# Mutations at a VapC helical surface: notes on an antibody Fv

Target, ribonuclease VapC: MSVAYVDANVFVYAFLKTKRALQPHEVKIKDAAKKIVTRINEGEKVVTSVVHFSEICNILDDYLPIEEALLIERGLLFRENILICDVSKDDYLKAVSVAEDQSVGINDALAYVLMKKRAIQKVYSFDKDFDAFADIRRTIE
Starting binder, an antibody Fv: VH: QVQLVQSGGGVVQPGRSLKLSCLASGYTIDEDFMNWVKQRPGRGLEWIGRIGGSGGTLHYNQDFKDRFTISRDKSKNTLYLQMNSLRPEDTAVYYCARTDLLGRLDWGQGTLVTVSS VL: DIQMTQSPSTLSASVGDRVTITCKASENLYGYLSWYQQKPGKAPKLLIYGSSILHTGVPSRFSGSGSGTDFTLTISSLQPDDFATYYCGQSFFIPLTFGQGTKVEVK

Backbone model:
Amino acid sequence: MSVAYVDANVFVYAFLKTKRALQPHEVKIKDAAKKIVTRINEGEKVVTSVVHFSEICNILDDYLPIEEALLIERGLLFRENILICDVSKDDYLKAVSVAEDQSVGINDALAYVLMKKRAIQKVYSFDKDFDAFADIRRTIE
Amino acid sequence: QVQLVQSGGGVVQPGRSLKLSCLASGYTIDEDFMNWVKQRPGRGLEWIGRIGGSGGTLHYNQDFKDRFTISRDKSKNTLYLQMNSLRPEDTAVYYCARTDLLGRLDWGQGTLVTVSS
Amino acid sequence: DIQMTQSPSTLSASVGDRVTITCKASENLYGYLSWYQQKPGKAPKLLIYGSSILHTGVPSRFSGSGSGTDFTLTISSLQPDDFATYYCGQSFFIPLTFGQGTKVEVK
Repeated sequence: MSVAYVDANVFVYAFLKTKRALQPHEVKIKDAAKKIVTRINEGEKVVTSVVHFSEICNILDDYLPIEEALLIERGLLFRENILICDVSKDDYLKAVSVAEDQSVGINDALAYVLMKKRAIQKVYSFDKDFDAFADIRRTIE
Repeated sequence: QVQLVQSGGGVVQPGRSLKLSCLASGYTIDEDFMNWVKQRPGRGLEWIGRIGGSGGTLHYNQDFKDRFTISRDKSKNTLYLQMNSLRPEDTAVYYCARTDLLGRLDWGQGTLVTVSS
Repeated sequence: DIQMTQSPSTLSASVGDRVTITCKASENLYGYLSWYQQKPGKAPKLLIYGSSILHTGVPSRFSGSGSGTDFTLTISSLQPDDFATYYCGQSFFIPLTFGQGTKVEVK
């Protein structure tokens, strides 16, 4: 059974509260993100990185009461089915080359580098930049 | 506003079957976990099981797995509990409850099932 | 399975009293502990989640504390509406488990 890489925006969209009414397309995005996170909380094994975890924390800490943000962050850290990979400078050196070749952001390229390192072909992400990589499949389902 | 409205309870004889319903409004039932919880008169809360995700992943308390089946109908936004071979100790209020991503339970009003000979 | 133990099982109190209920889990819950209030003939109602976060619309006289395995629900000044049974519950692990309940009754 294949393991998926999970992008930060899945968790951000699932947990982030807004003060304004969401547009219909935003509701669909949030609903899709919540379904993915529900499967992860059911025990689906996923991989992300300390870089993407840091991105999640920065956004959640800014937009949620700190106690709620910390609750979510503890869940991500301590669920046994979520692997948060370390990231090295060497990983980023490879990511720069990938980012240049594919004209994508460096952290999307980093995710790709980590996916290749672990033989992962599937990524949960709402970022269409992952579609630049022919050997992986981006899904929001 | 999320609401869970339950139905299908009643008085039944031992050995019979009963199917409980839980209609959700204000969200789609495949977004979160949907649970069934049993409470016998004067007793605490006992988790029966749950169904969740778009694939309908099922988890059961092993004490109930052999006689109780959880299902849902997405087109009716309704959760079900099929109870077979009912016994007097199955007399209880049965709650459906939604578990959100923060682990909070949001409860329906409960359905009384009485199993008496 | 995670065992949840509440103390006391029954508590007699007067209006105005400070009431404290404890809940011990057999394993670390990482803060995923909720408190529910239940009145006779009614469904449980969420009071506290994340061990200490007050649910919307719950009076500020209710508070939660604790971490790891040891949790406390406190009612700072008991009101007539607060005579009820209180349950702790965890949803970090499967199966979901609850404390046996604490009945708060008139002294």

## The site and the starting interface

VapC is the toxin half of a bacterial toxin-antitoxin pair. These structures and verdicts on binding were all computed by prediction; nothing was measured at the bench. Residues were numbered sequentially along each chain.

The VapC surface in question was mostly helical and chemically mixed. Greasy residues (Ala14, Phe15, Val37, Leu71, Ile72, Phe78) lay among basic ones (Lys34, Lys35, Arg39, Arg74, Arg79) and acidic ones (Glu42, Glu67, Glu68). In the starting model, VH Leu101 and Leu102 covered the greasy part near Phe15, while CDR-H1 and CDR-H2 lay along Lys35, Thr38 and Glu42. VL covered Leu71, Arg74 and Phe78 with CDR-L1 and CDR-L3, and met Glu67 and Glu68 through Ile53 and Tyr49.

## CDR-H3 and CDR-L1

The first variant was VH p.Leu101Ile/VL p.Gly31Trp. VH Leu101 sat against target Ala14, Phe15, Lys34 and Val37; VL Gly31 made only marginal contact with Leu71 and Arg74. Following the two mutations, this binder was predicted to bind the target much more weakly, and the parent sequence was kept. The model placed the variant too uncertainly for new contacts to be read, and the pairing hid which mutation did the harm.

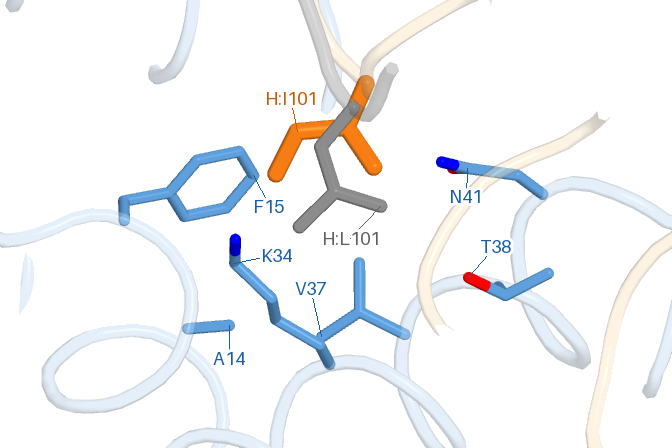
VH p.Leu101Ile, with the old side chain in gray, the new one in orange and target residues Ala14, Phe15, Lys34 and Val37 among those in blue. Dashes in these pictures mark polar contacts in a single prediction; the text follows the consensus of the predictions, so the two can differ.

The next variant, VH p.Leu101Glu/VL p.Tyr30Met, changed the same leucine along with a tyrosine that lay against target Phe78 and gave a backbone hydrogen bond to Arg74. In the presence of both mutations, predicted binding to the target appeared greatly diminished, and the parent sequence stood. Again no reliable placement emerged. A charged glutamate probably suits the greasy surface of Phe15 and Val37 poorly, but the methionine could also have contributed.

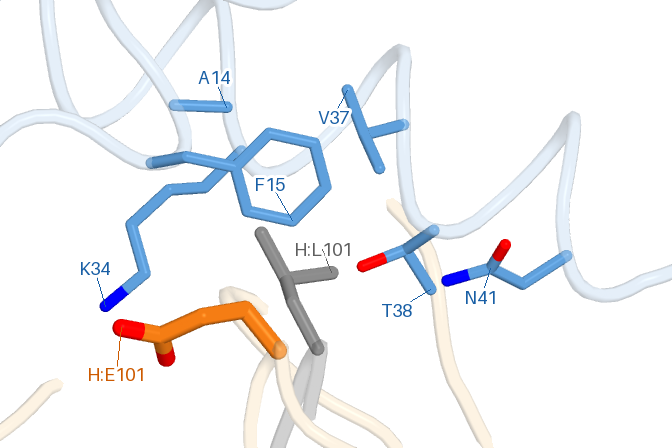
VH p.Leu101Glu, shown with target residues including Ala14, Phe15, Lys34 and Val37.

## CDR-H2 and CDR-H1

VH p.Ser54Gln came next, in CDR-H2, where Ser54 only grazed target Arg39. Should this mutation be adopted, the target was predicted to be held about equally tightly; the parent sequence was retained. The longer glutamine lay against Lys35, while VH His59 lost its contact with Glu42. The gain and the loss may have roughly cancelled.

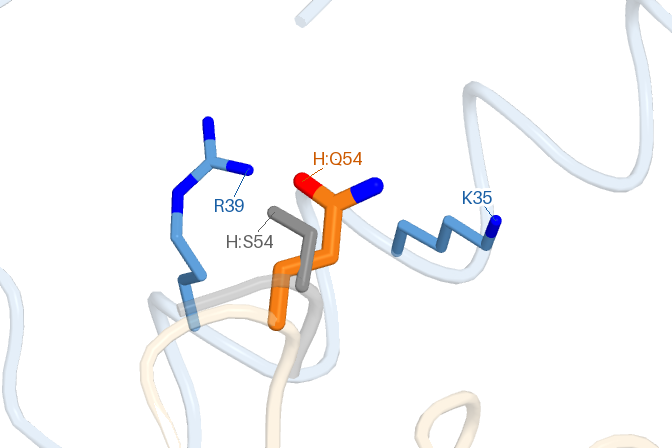
VH p.Ser54Gln, shown with target residues Lys35 and Arg39.

VH p.Asp30Gly removed an acidic CDR-H1 side chain that formed a salt bridge with target Lys35. Binding-wise, the variant was predicted to be essentially unchanged, and the parent sequence was not replaced. Gly30 kept no steady contact with the target. The salt bridge, though chemically sensible, apparently added little net benefit in this model.

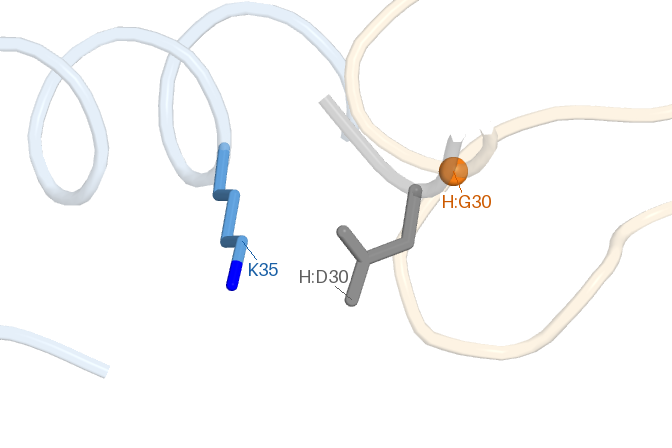
VH p.Asp30Gly, shown with target residue Lys35.

VH p.Gly55Thr altered a CDR-H2 glycine that had no steady contact with the target. Following this mutation, the binder was predicted to bind the target more strongly, and the variant became the new parent sequence. Thr55 rested against Arg39 and formed a hydrogen bond with Glu42. A small polar side chain probably suited this charged patch, where glycine had offered no side chain at all.

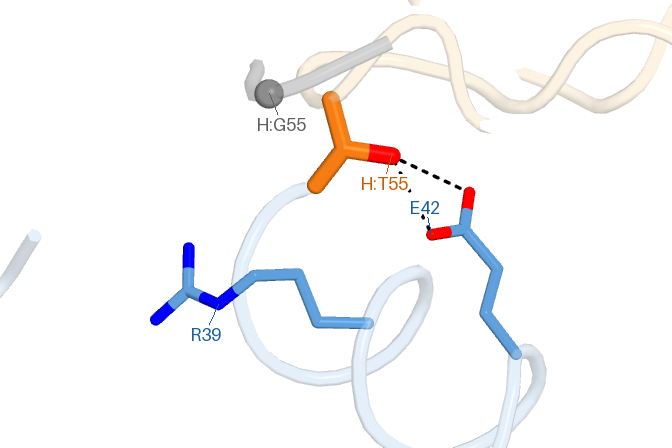
VH p.Gly55Thr, shown with target residues Arg39 and Glu42.

## CDR-L1, residue 31

VL p.Gly31Tyr placed an aromatic side chain where glycine had only lightly met target Leu71 and Arg74. In the presence of this mutation, predicted binding to the target appeared greatly diminished, so the parent sequence, now carrying VH Thr55, remained in place. Tyr31 did reach Arg74, but the whole binding pose moved. VL Tyr30 lost its backbone hydrogen bond to Arg74, and VL Phe92 lost its packing against Arg79. The likely problem was bulk: the new contact came at the expense of its neighbours.

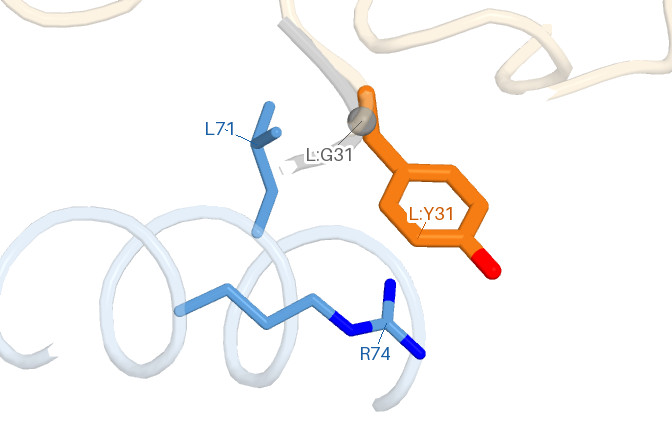
VL p.Gly31Tyr, shown with target residues Leu71 and Arg74.

## CDR-H3, CDR-H2 and CDR-L3

VH p.Gly52Thr/p.Leu101Arg combined a CDR-H2 glycine at the edge of target Glu42 with the CDR-H3 leucine, which in this parent sequence covered Phe15, Lys34 and Val37. Should both mutations be adopted, the target was predicted to be held much more weakly; the parent sequence was kept. No dependable placement was available. Arginine would bring positive charge close to Lys34, a plausible source of repulsion, but the share owed to Thr52 could not be separated.

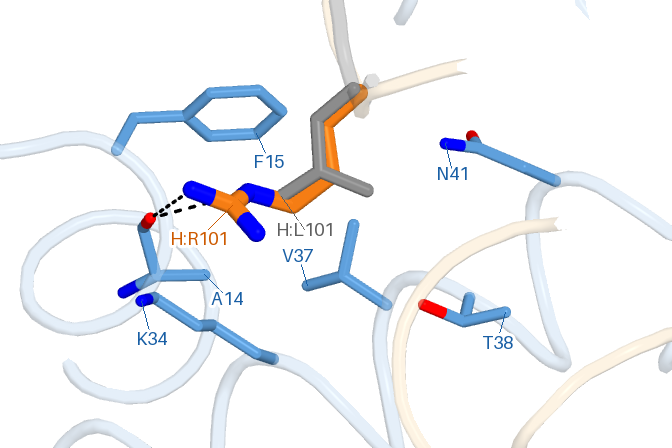
VH p.Leu101Arg, shown with target residues including Phe15, Lys34 and Val37.

VL p.Phe92Leu changed a CDR-L3 aromatic that lay against target Phe78 and Arg79 and gave Arg79 a backbone hydrogen bond. Binding-wise, the variant was predicted to be about unchanged, and the parent sequence stayed. Leu92 still covered Phe78 but lost both Arg79 contacts, while VH Leu101 gained one with Ala14. Keeping a greasy side chain on Phe78 may have been enough here.

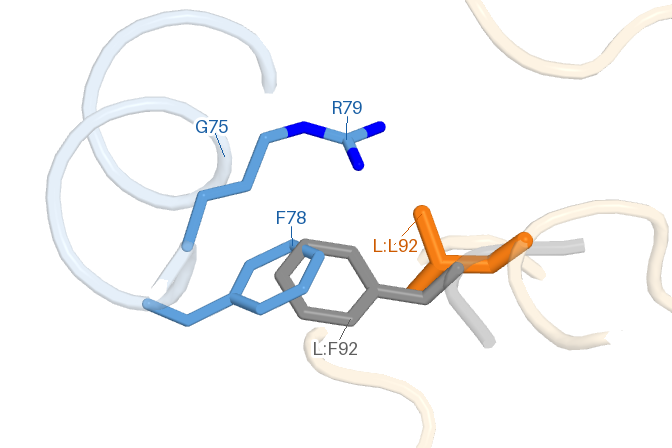
VL p.Phe92Leu, shown with target residues Gly75, Phe78 and Arg79.

VH p.Leu102Ser/VL p.Phe92Leu then paired that same VL mutation with one at VH Leu102, which was buried against target Phe15, Glu68 and Ile72. Following the pair, this binder was predicted to bind the target much more weakly, and the parent sequence was unchanged. The variant's contacts could not be read with confidence. Since Phe92Leu alone had made little difference, the loss probably involved Ser102, a small polar residue in place of a greasy one.

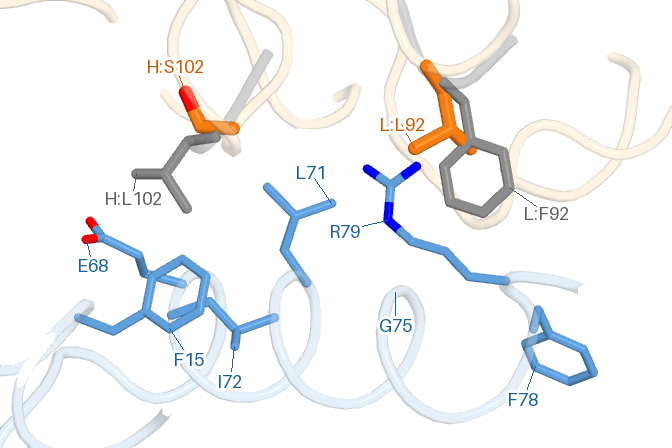
VL p.Phe92Leu and VH p.Leu102Ser, with the variant laid onto the earlier design's pose, beside target residues including Phe15, Ile72, Phe78 and Arg79.

## CDR-H1, CDR-L1 and CDR-H2

VH p.Asp32Tyr/VL p.Tyr30His joined a CDR-H1 aspartate that made slight contact with target Lys34 to the CDR-L1 tyrosine beside Arg74 and Phe78. In the presence of both mutations, predicted binding to the target appeared enhanced, and both were carried into the new parent sequence. VH Tyr32 formed a hydrogen bond with Lys34, whereas VL His30 kept the old contacts of Tyr30. Elsewhere, VH Ser54 gained a hydrogen bond to Arg39 and VH Leu101 touched Ala14. The new Lys34 bond may have helped, but the two mutations were never separated.

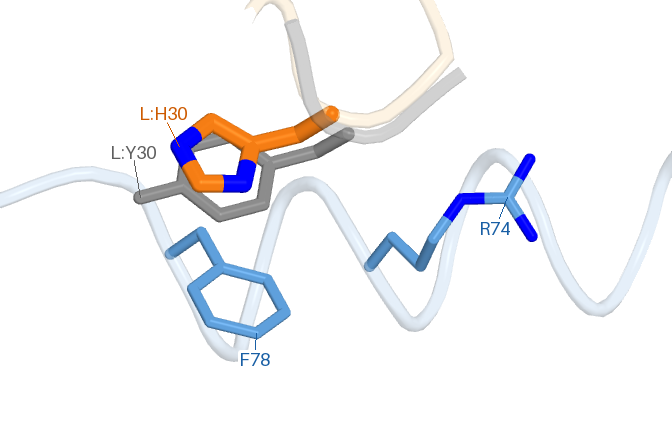
VL p.Tyr30His, shown with target residues Arg74 and Phe78.

VL p.Tyr32His changed a CDR-L1 tyrosine whose side chain formed a hydrogen bond with the backbone of target Leu71 and lay against Leu71 and Gly75. Should this mutation be adopted, the target was predicted to be held more weakly; the parent sequence was kept. His32 still met Leu71, but its hydrogen bond there was gone. VL Phe92 picked up Gly75, and VH Thr57 lost its hydrogen bond to Glu42. The missing Leu71 bond was a likely contributor.

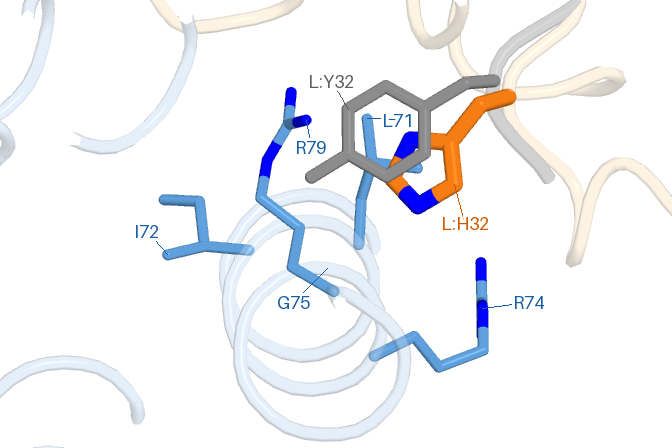
VL p.Tyr32His, shown with target residues including Leu71, Arg74 and Gly75.

VH p.Gly52Arg put a long basic side chain at the glycine bordering target Glu42. Binding-wise, the variant was predicted to be impaired, and the parent sequence remained. Arg52 did form a salt bridge with Glu42, but it also sat near the positive charge of Arg39. VH Ser54 and Thr57 lost their hydrogen bonds to Arg39 and Glu42, and VH Phe33 lost Asn41. Repulsion from Arg39 and these lost contacts probably outweighed the salt bridge.

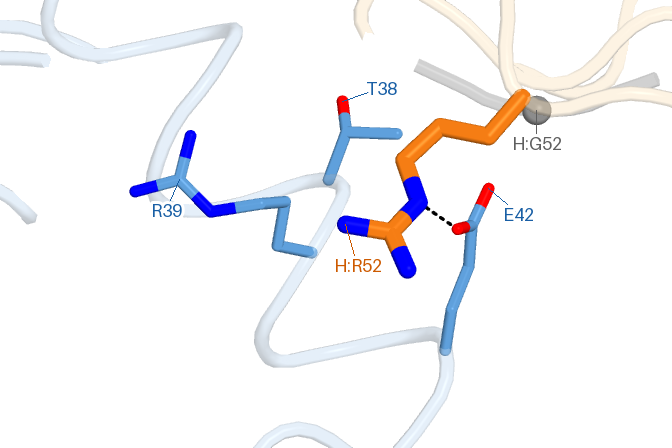
VH p.Gly52Arg, shown with target residues Thr38, Arg39 and Glu42.

VL p.Tyr32Phe returned to the tyrosine bound to the Leu71 backbone, this time removing only its hydroxyl. Following this mutation, the binder was predicted to bind the target much more weakly, and the parent sequence was retained. Phe32 still covered Leu71 and Gly75, but without the hydrogen bond. VL His30 also lost its backbone hydrogen bond to Arg74, and VH Leu101 its contact with Lys34. As with histidine, shape alone apparently could not replace the tyrosine's polar contact.

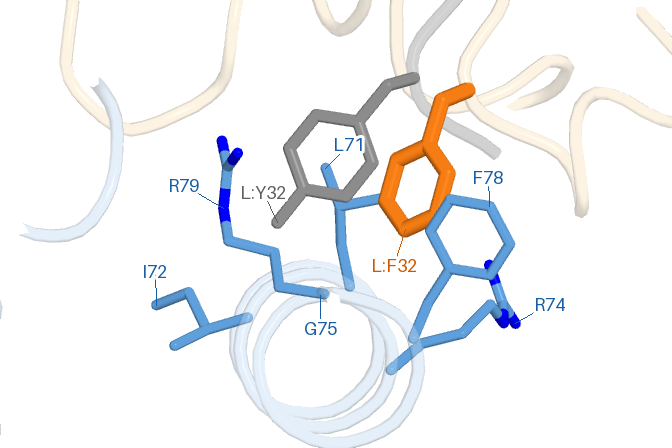
VL p.Tyr32Phe, shown with target residues including Leu71, Arg74, Gly75 and Phe78.

## CDR-H3, residue 103

VH p.Gly103Tyr replaced a glycine that had no steady contact with the target. In the presence of this mutation, predicted binding to the target appeared enhanced, and the variant became the parent sequence. Tyr103 formed hydrogen bonds with Asn41 and Arg79 and lay against Asn41. VL His30 and Phe93 also gained packing against Arg74 and Phe78. Tyrosine, both aromatic and polar, probably suited this polar spot.

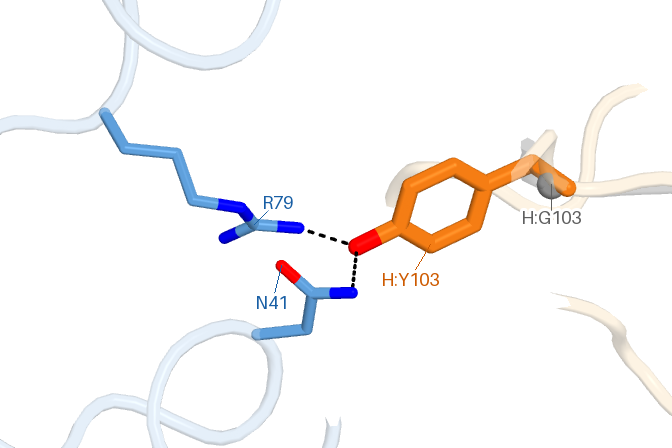
VH p.Gly103Tyr, shown with target residues Asn41 and Arg79.

## The final design

The best design overall was this last variant, which carried VH p.Asp32Tyr/p.Gly55Thr/p.Gly103Tyr and VL p.Tyr30His. It was predicted to bind far more strongly than the starting binder.

Final binder: VH: QVQLVQSGGGVVQPGRSLKLSCLASGYTIDEYFMNWVKQRPGRGLEWIGRIGGSTGTLHYNQDFKDRFTISRDKSKNTLYLQMNSLRPEDTAVYYCARTDLLYRLDWGQGTLVTVSS VL: DIQMTQSPSTLSASVGDRVTITCKASENLHGYLSWYQQKPGKAPKLLIYGSSILHTGVPSRFSGSGSGTDFTLTISSLQPDDFATYYCGQSFFIPLTFGQGTKVEVK

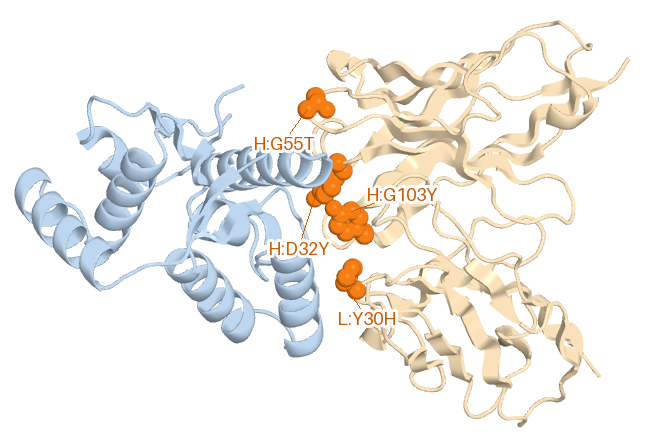
The whole final complex, with the target in pale blue, the binder in pale orange and the side chains that differ from the start as orange spheres.

## What this site favors in a binder

The predictions favored a greasy center with polar contacts around it. VH Leu101 and Leu102 filled the center, against Ala14, Phe15, Val37 and Ile72. Isoleucine, glutamate and arginine at 101, and serine at 102, all appeared in much weaker variants, though always alongside a second mutation. Keeping both leucines is the cautious choice.

VL Tyr32 gave the clearest lesson, because both of its replacements were tested alone. The site favored an aromatic ring that also forms a hydrogen bond with the Leu71 backbone. VL Gly31, next to it, should stay small: tyrosine alone was strongly unfavorable, and tryptophan appeared in another poor variant.

Around the edge, the predictions favored threonine at VH 55, facing Arg39 and Glu42, and tyrosine at VH 103, facing Asn41 and Arg79. Tyrosine at VH 32 and histidine at VL 30 were favored as a pair, with their separate merits unknown. VH Gly52 is best left alone, since arginine there weakened predicted binding even with a salt bridge to Glu42.

Some positions were more forgiving: VH Asp30 tolerated glycine, VH Ser54 tolerated glutamine and VL Phe92 tolerated leucine. A new contact, then, was no guarantee of a gain. What counted in these models was whether it left the neighbouring contacts intact.